Side-chain swaps in an antibody Fv against ferrous iron transport protein A

The starting design was an antibody Fv, made of a heavy (VH) and a light (VL) variable domain, modelled against ferrous iron transport protein A from an Omnitrophica bacterium.

Target sequence: MRFRFRGNPVKNTCDNILPLAKLKVGQKGVVAYLQTANRQRLQKIMAMGILPGKTITLLQKFPSYVFQVGLSQFAVDRELAEAIILQDVDRIN

Starting design: VH: QVQLKQSGPGLVQPSQSLSITCTVSGFSLSGYSVHWVRQSPGKGLEWLGVITMLGLEHYNTPFTSRLSINKDNSKSQVFFKMNSLQSNDTAIYYCARTSPDDDSAIGYWGQGTLVTVSA VL: DILLTQSPVILSVSPGERVSFSCRASQSVDDDLHWYQQRTNGSPRLLIKYASESVSGIPSRFSGSGSGTDFTLSINSVESEDIADYYCQQLYDRQSTFGAGTKLELK

This is the structural model for those sequences.
């Protein structure tokens, strides 16, 4: 086990797929899919322009999740940050 | 080396204000959040608030009316001010920076500032 | 606010023994639970982050486990330098809280 995963036993794999909420500050990833049963939350995420293929960089985890998509920064709660599933998670170059 | 060095007033009269300056070195305030925590015999460790790397503040609810945290990134200083101190505010006050890999875990602590509010 | 209950209040052990510290949260904090050591007259020192992640510079005899509401810090062979108070903290909620602590003594 070369990766350390936290807090999501159902969707965790060894292929760099993580919820936004589980990134470390400064990491980036590419939106793979949105995971929530709440339709209103899904529509809010999509209205923010957070769609599969977008690159997200995590900037802050406490007291709220702050991240950057393109030129925009968003501050969201944990539930929304858990709904955004990223792939190709990498360290800052 | 990461360091957080705190100033200290020592003794405060009731209803007066407390000011502590936390001077940091070995890192940029634009890249890390700084928390404030106090420790007293009666309440143990008590989280007071945070100033984020973006300069946004969040305070523990009982302190929102009398606590302010500010910073000056160019001077590497974080400023803590609390008004209307009473005897139960006697405590050691700490500034502390988040861990390098995590924005939430608190990895580096100042030496503490003992504040005594006379009875 | 999320209450963190640490037990026992005091642990008295002989050098070389294994010890465990308990922290229980009043509601789930997922893995956002962190452990600190504080020696007499010292500042707190981060030992374990995110329930079980090691911290650079911390001896390997320290380990953590748990998720949700029940968490354990363990020292697999206590040394005299481990005499200290031990605290848990949650950062899951925006109103962060600490436990009341467990004191470790050597007999």
């Amino acid at each position: 086990m070369r990766f350390r995963f936290r807090g999501n036993p159902v969707k965790n794999t060894c292929d760099n797929i993580l919820p936004l909420a589980k990134l470390k500050v400064g990491q980036k990833g590419v939106v793979a899919y949105l995971q929530t049963a709440n339709r209103q939350r899904l529509q809010k995420i999509m209205a923010m322009g957070i769609l599969p293929g977008k690159t997200i960089t995590l900037l802050q985890k406490f007291p709220s999740y702050v991240f950057q998509v393109g030129l925009s920064q968003f501050a969201v709660d944990r539930e929304l940050a858990e709904a955004i599933i990223l792939q190709d998670v990498d360290r800052i170059n | 080396q990461v360091q957080l060095k705190q100033s200290g007033p020592g003794l405060v009269q009731p209803s007066q204000s407390l000011s502590i300056t936390c001077t940091v070195s070995g890192f940029s305030l634009s890249g890390y959040s700084v928390h404030w925590v106090r420790q007293s015999p009666g309440k143990g460790l008590e989280w007071l608030g945070v100033i984020t790397m973006l300069g946004l503040e969040h305070y523990n609810t009982p302190f929102t009316s009398r606590l302010s945290i500010n910073k000056d990134n160019s001077k590497s200083q974080v400023f803590f001010k609390m008004n209307s101190l009473q005897s139960n505010d006697t405590a050691i006050y700490y500034c502390a920076r988040t861990s390098p890999d995590d924005d939430s875990a608190i990895g580096y602590w100042g030496q503490g500032t003992l504040v005594t509010v006379s009875a | 606010d999320i209450l963190l209950t640490q037990s026992p209040v005091i642990l008295s052990v002989s050098p070389g023994e294994r010890v465990s510290f308990s922290c229980r949260a009043s509601q789930s904090v997922d893995d956002d639970l962190h452990w600190y050591q504080q020696r007499t007259n010292g500042s707190p020192r981060l030992l374990i982050k995110y329930a079980s992640e090691s911290v650079s510079g911390i001896p390997s005899r320290f380990s953590g486990s748990g998720s949700g509401t029940d968490f354990t810090l363990s020292i697999n062979s206590v040394e005299s330098e481990d005499i200290a108070d031990y605290y848990c903290q949650q950062l899951y909620d925006r109103q962060s809280t600490f436990g009341a602590g467990t004191k470790l003594e050597l007999k």

All structures and outcomes described here were computed, and none was measured. Numbering runs sequentially along each chain and follows no antibody scheme. Binder residues are marked VH or VL, and all others belong to the target.

The Fv sat over the target loop containing F62 and P63. VH H35, VH W47, VH V50 and VL L91 surrounded F62, while VH V50, VH H58 and VL R94 lay against P63, and VH T52 hydrogen-bonded to Q60. Nearby, VL D30, VL D32 and VL E53 formed salt bridges with K22, R78 and K24, respectively, and VL Y92 rested on R78. Each variant was made from the current lead, the best design up to that point, and compared with it.

The first swap, VH H35I, replaced a CDR-H1 histidine that lay against F62. Carrying it, the modelled complex appeared less stable than that of the starting design. The isoleucine made no lasting contact with the target, which suggested that its branched side chain could not meet the phenyl ring as the flat imidazole had.

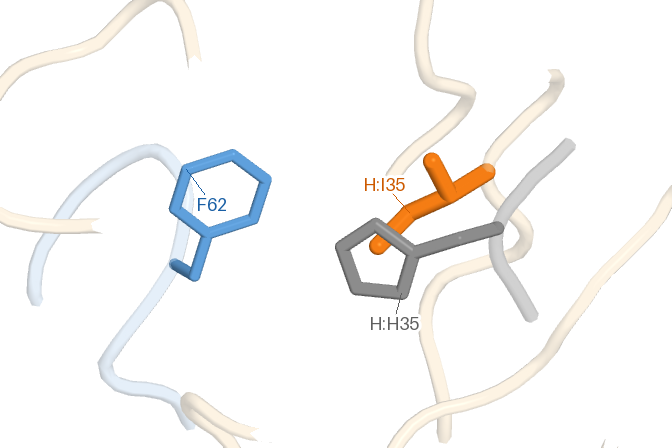
VH H35I beside target F62, with the old side chain in gray, the new one in orange and the target in blue. Only one of the repeated predictions is pictured each time, with dashes for its possible hydrogen bonds; only those that persist from model to model count as bonds in the text.

VH H58Y exchanged the CDR-H2 histidine resting on P63 for a larger ring. Owing to this swap, the complex was predicted to weaken. The tyrosine still touched P63, but VH V50 lost its contact with F62, so the added bulk may have disturbed the neighbouring fit.

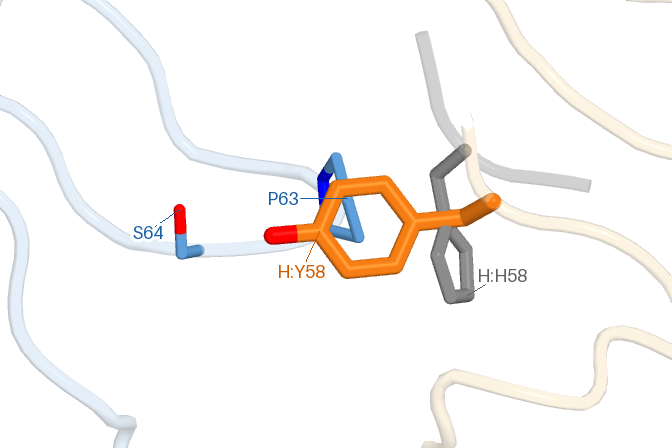
VH H58Y with target P63 and S64.

VH M53L altered a CDR-H2 methionine that only grazed L59. The swap boosted predicted affinity for the target, and the variant became the current lead. The leucine settled against Q60, as did the adjacent VH L54. A shorter, less flexible hydrophobic side chain probably let this part of the loop sit more closely on the target strand.

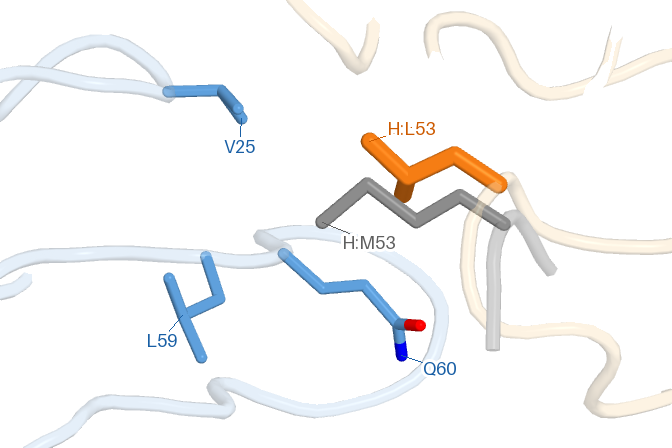
VH M53L with target V25, L59 and Q60.

The next variant, VH T52R/VL Y92E, changed the threonine that touched and hydrogen-bonded to Q60, along with the CDR-L3 tyrosine that lay on R78 and shared a backbone hydrogen bond with it. Per the model, the pair probably impaired recognition of the target severely. No reliable binding arrangement emerged. Arginine may have crowded the space beside Q60, and glutamate gave up an aromatic surface, but the two effects could not be separated.

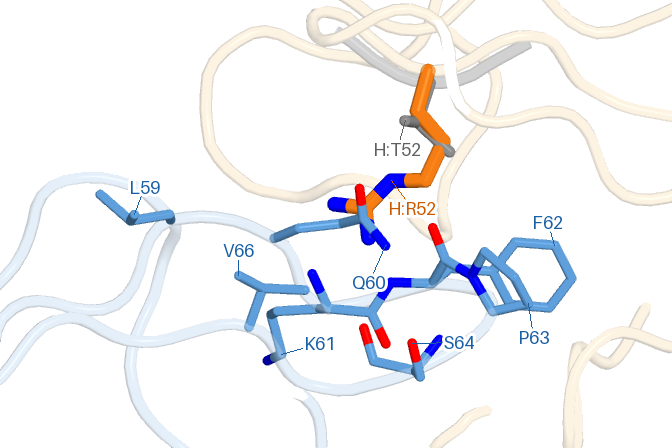
VH T52R, overlaid on the earlier design's pose, with target L59 through S64 and V66.

VH D102Y placed a tyrosine in CDR-H3, where the aspartate had no persistent target contact. Under this swap, the predicted affinity moved sharply downward. The Fv could no longer be placed on the target with confidence. The contacts did not explain this, although the aspartate may have supported the loop's shape or a longer-range attraction to nearby K24.

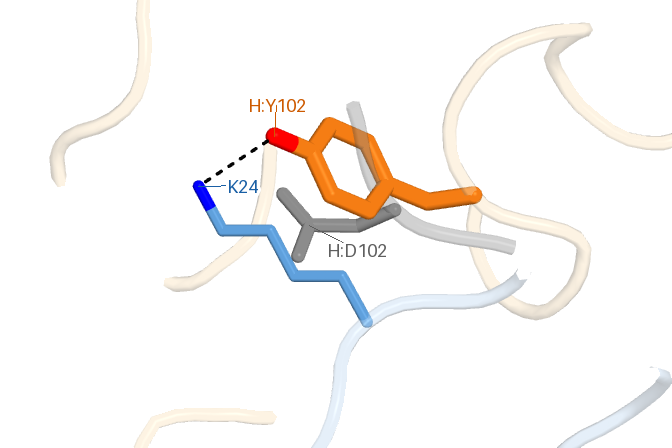
VH D102Y near target K24.

VL L91A shortened a CDR-L3 leucine that bordered F62. In this mutant, predicted binding was preserved, and the current lead stayed unchanged. The alanine still touched F62. In CDR-H3, VH D101 gained a backbone-to-backbone hydrogen bond with V25, while VH D103 left V25 to touch Q60 and hydrogen-bond to the K61 backbone. These adjustments may have offset the smaller hydrophobic surface.

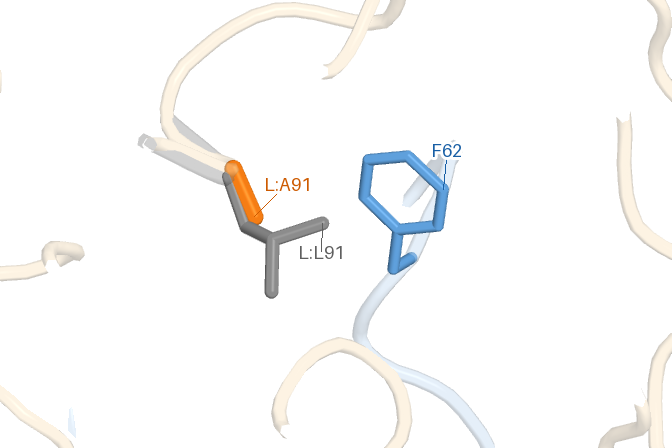
VL L91A with target F62.

VL R94K replaced the CDR-L3 arginine lying along P63 with another long, basic residue. Carrying the lysine, the modelled complex appeared about as stable as that of the current lead, and the swap was not kept. Contact with P63 persisted, and VH D103 gained packing and a backbone hydrogen bond at K61. The guanidinium group therefore seemed dispensable.

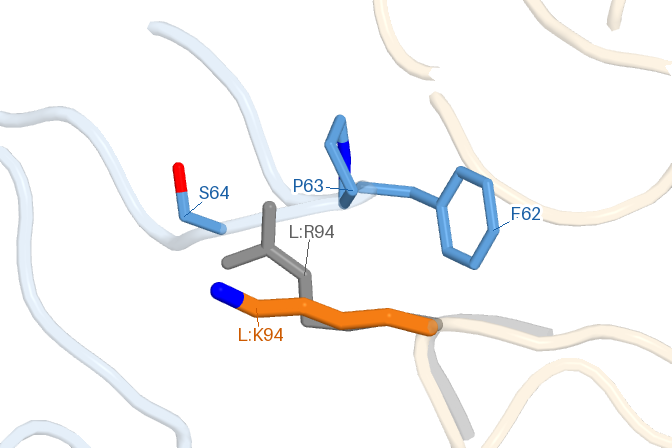
VL R94K with target F62, P63 and S64.

VL D93L made a hydrophobic residue of a CDR-L3 aspartate that only brushed F62. With this swap, the complex was predicted to hold much as before, and the current lead stood. The leucine likewise only skimmed F62, although VH D103 gained a hydrogen bond to the K61 backbone. The position seemed too peripheral for extra hydrophobic surface to help.

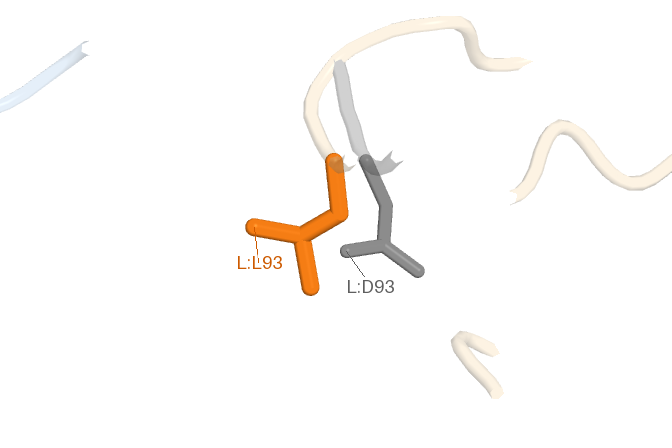
VL D93L, with no target residue close enough to be drawn.

VH D103S/VL Y92E combined a change to the CDR-H3 aspartate touching V25 with replacement of the tyrosine on R78. The double swap badly compromised predicted affinity, leaving no trustworthy model of the complex. Both variants containing VL Y92E had now fared poorly, which cast suspicion on the loss of that ring, but neither tested it alone.

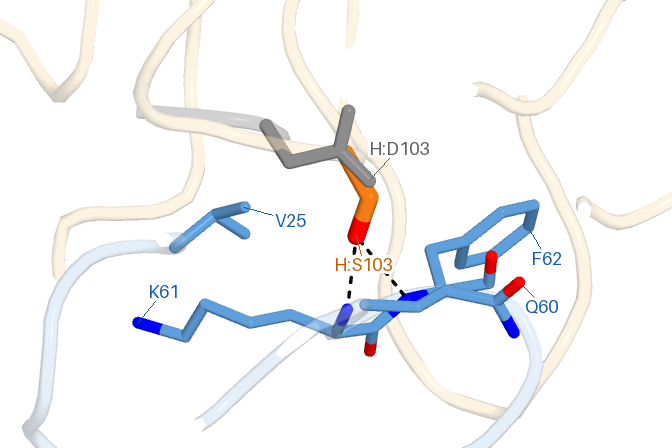
VH D103S with target V25, Q60, K61 and F62.

VL R94W substituted tryptophan for the arginine beside P63. Per the model, this probably impaired recognition of the target to a large degree, and the binding geometry became uncertain. Since lysine had been tolerated, the position appeared to need a flexible side chain, a positive charge or both, and the rigid, neutral indole offered neither.

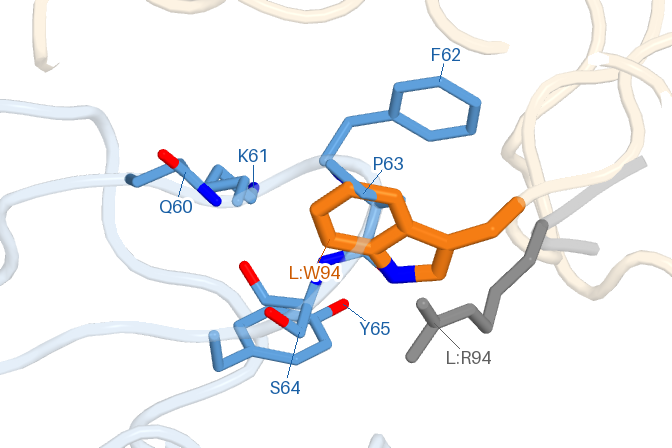
VL R94W, overlaid on the earlier design's pose, with target Q60 through Y65.

VH H35Y/H58F enlarged the two histidines that met F62 and P63, respectively. Under these swaps, the computed affinity fell steeply, and no dependable contacts could be assigned. Neither swap could be blamed individually. Together with the earlier single swaps at these positions, the result suggested that compact, polar imidazole rings suited this loop better than the alternatives tried.

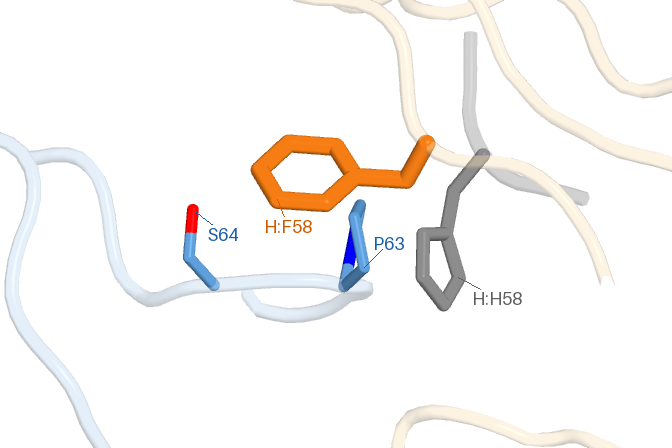
VH H58F with target P63 and S64.

VH D103Y changed only the aspartate that lay against V25. In this mutant, predicted binding was greatly diminished, and the Fv found no convincing position on the target. In several tolerated variants the aspartate had hydrogen-bonded to the K61 backbone, so it probably occupied a close, polar space that was poorly suited to a large aromatic ring.

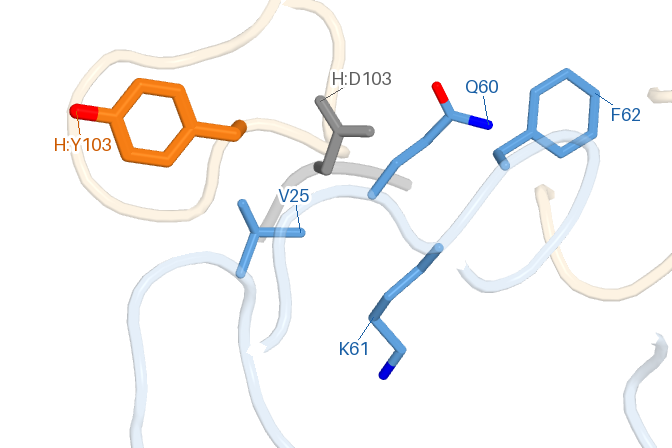
VH D103Y with target V25, Q60, K61 and F62.

VH T52N/D103I replaced both the threonine bonded to Q60 and the aspartate beside V25. Carrying the pair, the modelled complex appeared far less stable than that of the current lead, and its arrangement was unreliable. Asparagine may not have reproduced the threonine's hydrogen-bond geometry, and isoleucine removed a negative charge near target lysines. Either change could have been responsible.

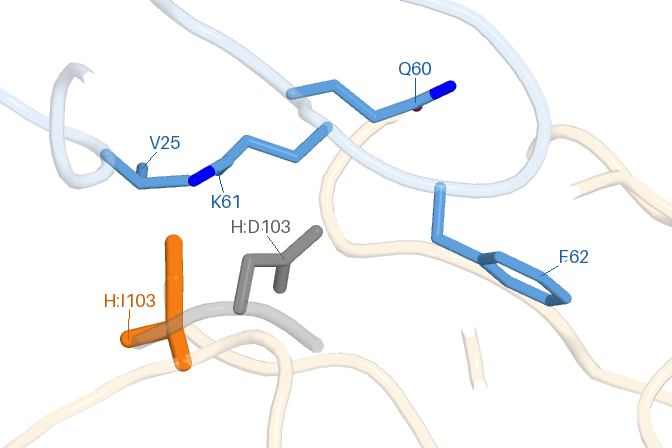
VH D103I, overlaid on the earlier design's pose, with target V25, Q60, K61 and F62.

VH D101N neutralized a CDR-H3 aspartate that touched K24, while keeping nearly the same shape. After this swap, the complex was predicted to remain about as firm as before, and the current lead was retained. The asparagine touched target I92 instead, and VH D103 gained packing and a backbone hydrogen bond at K61. The charge at VH position 101 thus seemed unnecessary in this setting.

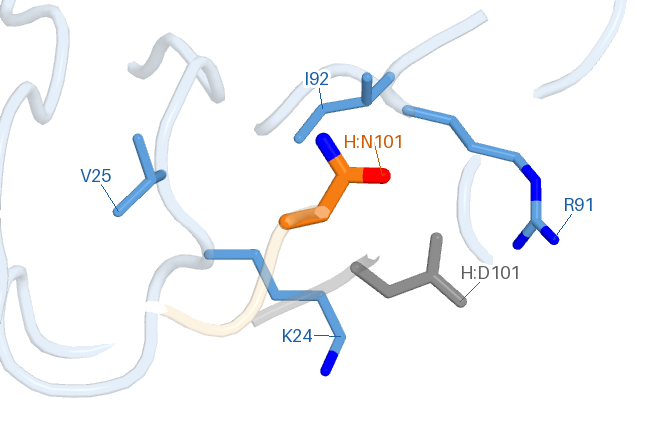
VH D101N with target K24, V25, R91 and I92.

VL E53D shortened a CDR-L2 glutamate that had paired with K24 in the starting design but had no stable target contact in the current lead. The swap left predicted affinity essentially unchanged and was not carried forward. The aspartate also stayed unengaged, which probably explained the tolerance. Elsewhere, VL R94 gained a hydrogen bond to the P63 backbone without evident benefit.

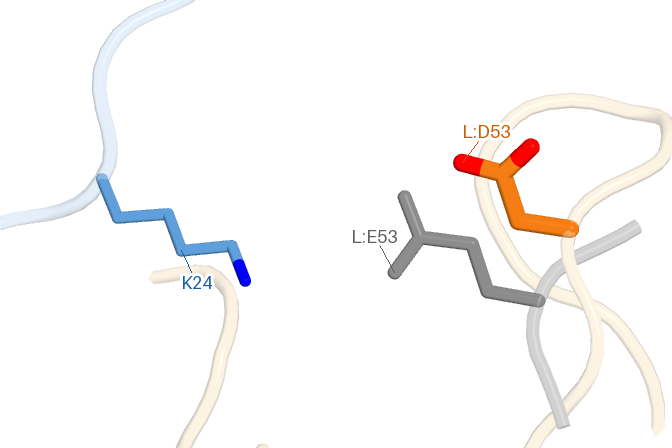
VL E53D near target K24.

VL D30S/D93S removed two negative charges. VL D30, in CDR-L1, formed a salt bridge with K22 but also lay close to the like-charged E82, while VL D93 only grazed F62. Per the model, the pair probably enhanced recognition of the target, and it joined VH M53L in the current lead. VL S30 hydrogen-bonded to R78 and E82, and VL D31 gained a salt bridge with R78, although the backbone hydrogen bond between VL Y92 and R78 was lost. VL S93 remained marginal. Trading repulsion at E82 for hydrogen bonding was a plausible cause, but neither swap was tested alone.

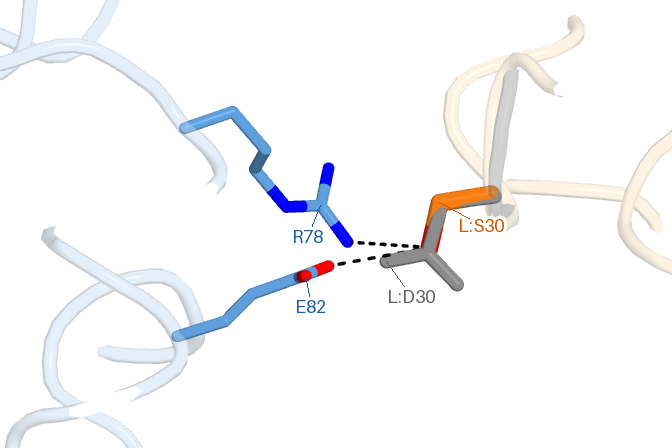
VL D30S with target R78 and E82, the earlier binder overlaid on the new pose.

VH S104P introduced proline at a CDR-H3 serine that had no sustained contact with the target. Under this swap, the predicted affinity moved upward, and the variant became the current lead. The proline lay against K61 and F62. Its ring probably added nonpolar surface around the phenylalanine, and its restricted backbone may also have steadied the loop.

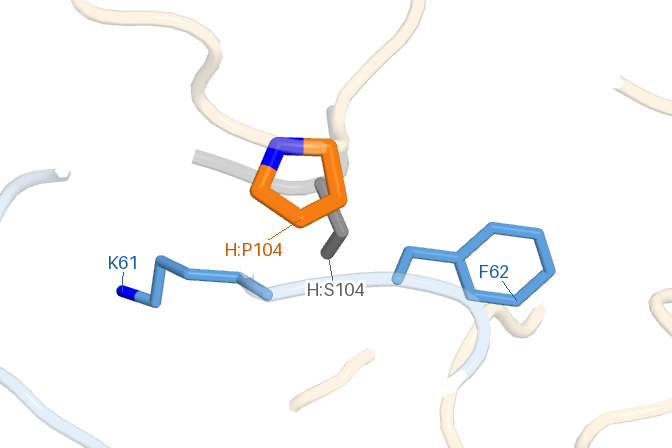
VH S104P with target K61 and F62.

This variant, carrying VH M53L/S104P and VL D30S/D93S, was the best design overall. It was predicted to bind far better than the starting design, and its interface was modelled with confidence.

Final design: VH: QVQLKQSGPGLVQPSQSLSITCTVSGFSLSGYSVHWVRQSPGKGLEWLGVITLLGLEHYNTPFTSRLSINKDNSKSQVFFKMNSLQSNDTAIYYCARTSPDDDPAIGYWGQGTLVTVSA VL: DILLTQSPVILSVSPGERVSFSCRASQSVSDDLHWYQQRTNGSPRLLIKYASESVSGIPSRFSGSGSGTDFTLSINSVESEDIADYYCQQLYSRQSTFGAGTKLELK

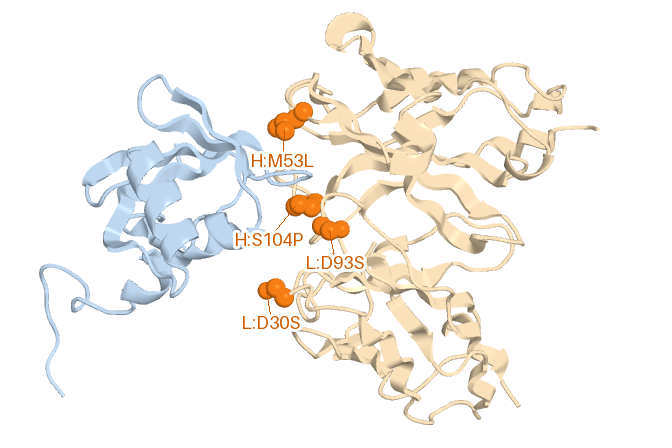
The whole final complex, with the target in pale blue, the binder in pale orange and the side chains that differ from the start as orange spheres.

Taken together, the predictions favored a binder that fitted closely around target F62 and P63. In the final model, VH H35, VH W47, VH V50, VH P104 and VL L91 enclosed F62, while VH H58 and VL R94 flanked P63. Histidine was preferred over the replacements tried at VH 35 and VH 58, alanine sufficed at VL 91, and VL 94 accepted either long, basic side chain. Along the adjoining strand, the favored arrangement was a small hydrogen-bonding residue, VH T52, at Q60, with the leucines VH L53 and VH L54 together covering L59, Q60 and V66.

At the charged patch, the predictions favored acidic residues facing basic ones: VL D31 at K22 and R78, VL D32 at R78, and VH D101 at K24, although asparagine had been tolerated at that last position. The best design also kept the ring of VL Y92 on R78 and had a small, neutral hydrogen-bonding residue at VL 30, beside E82. The clearest changes to avoid were bulky aromatics at VH 102, VH 103 and VL 94, each of which sharply reduced predicted binding on its own. Replacing VH T52 or VL Y92 also looked risky, though that evidence came only from paired swaps.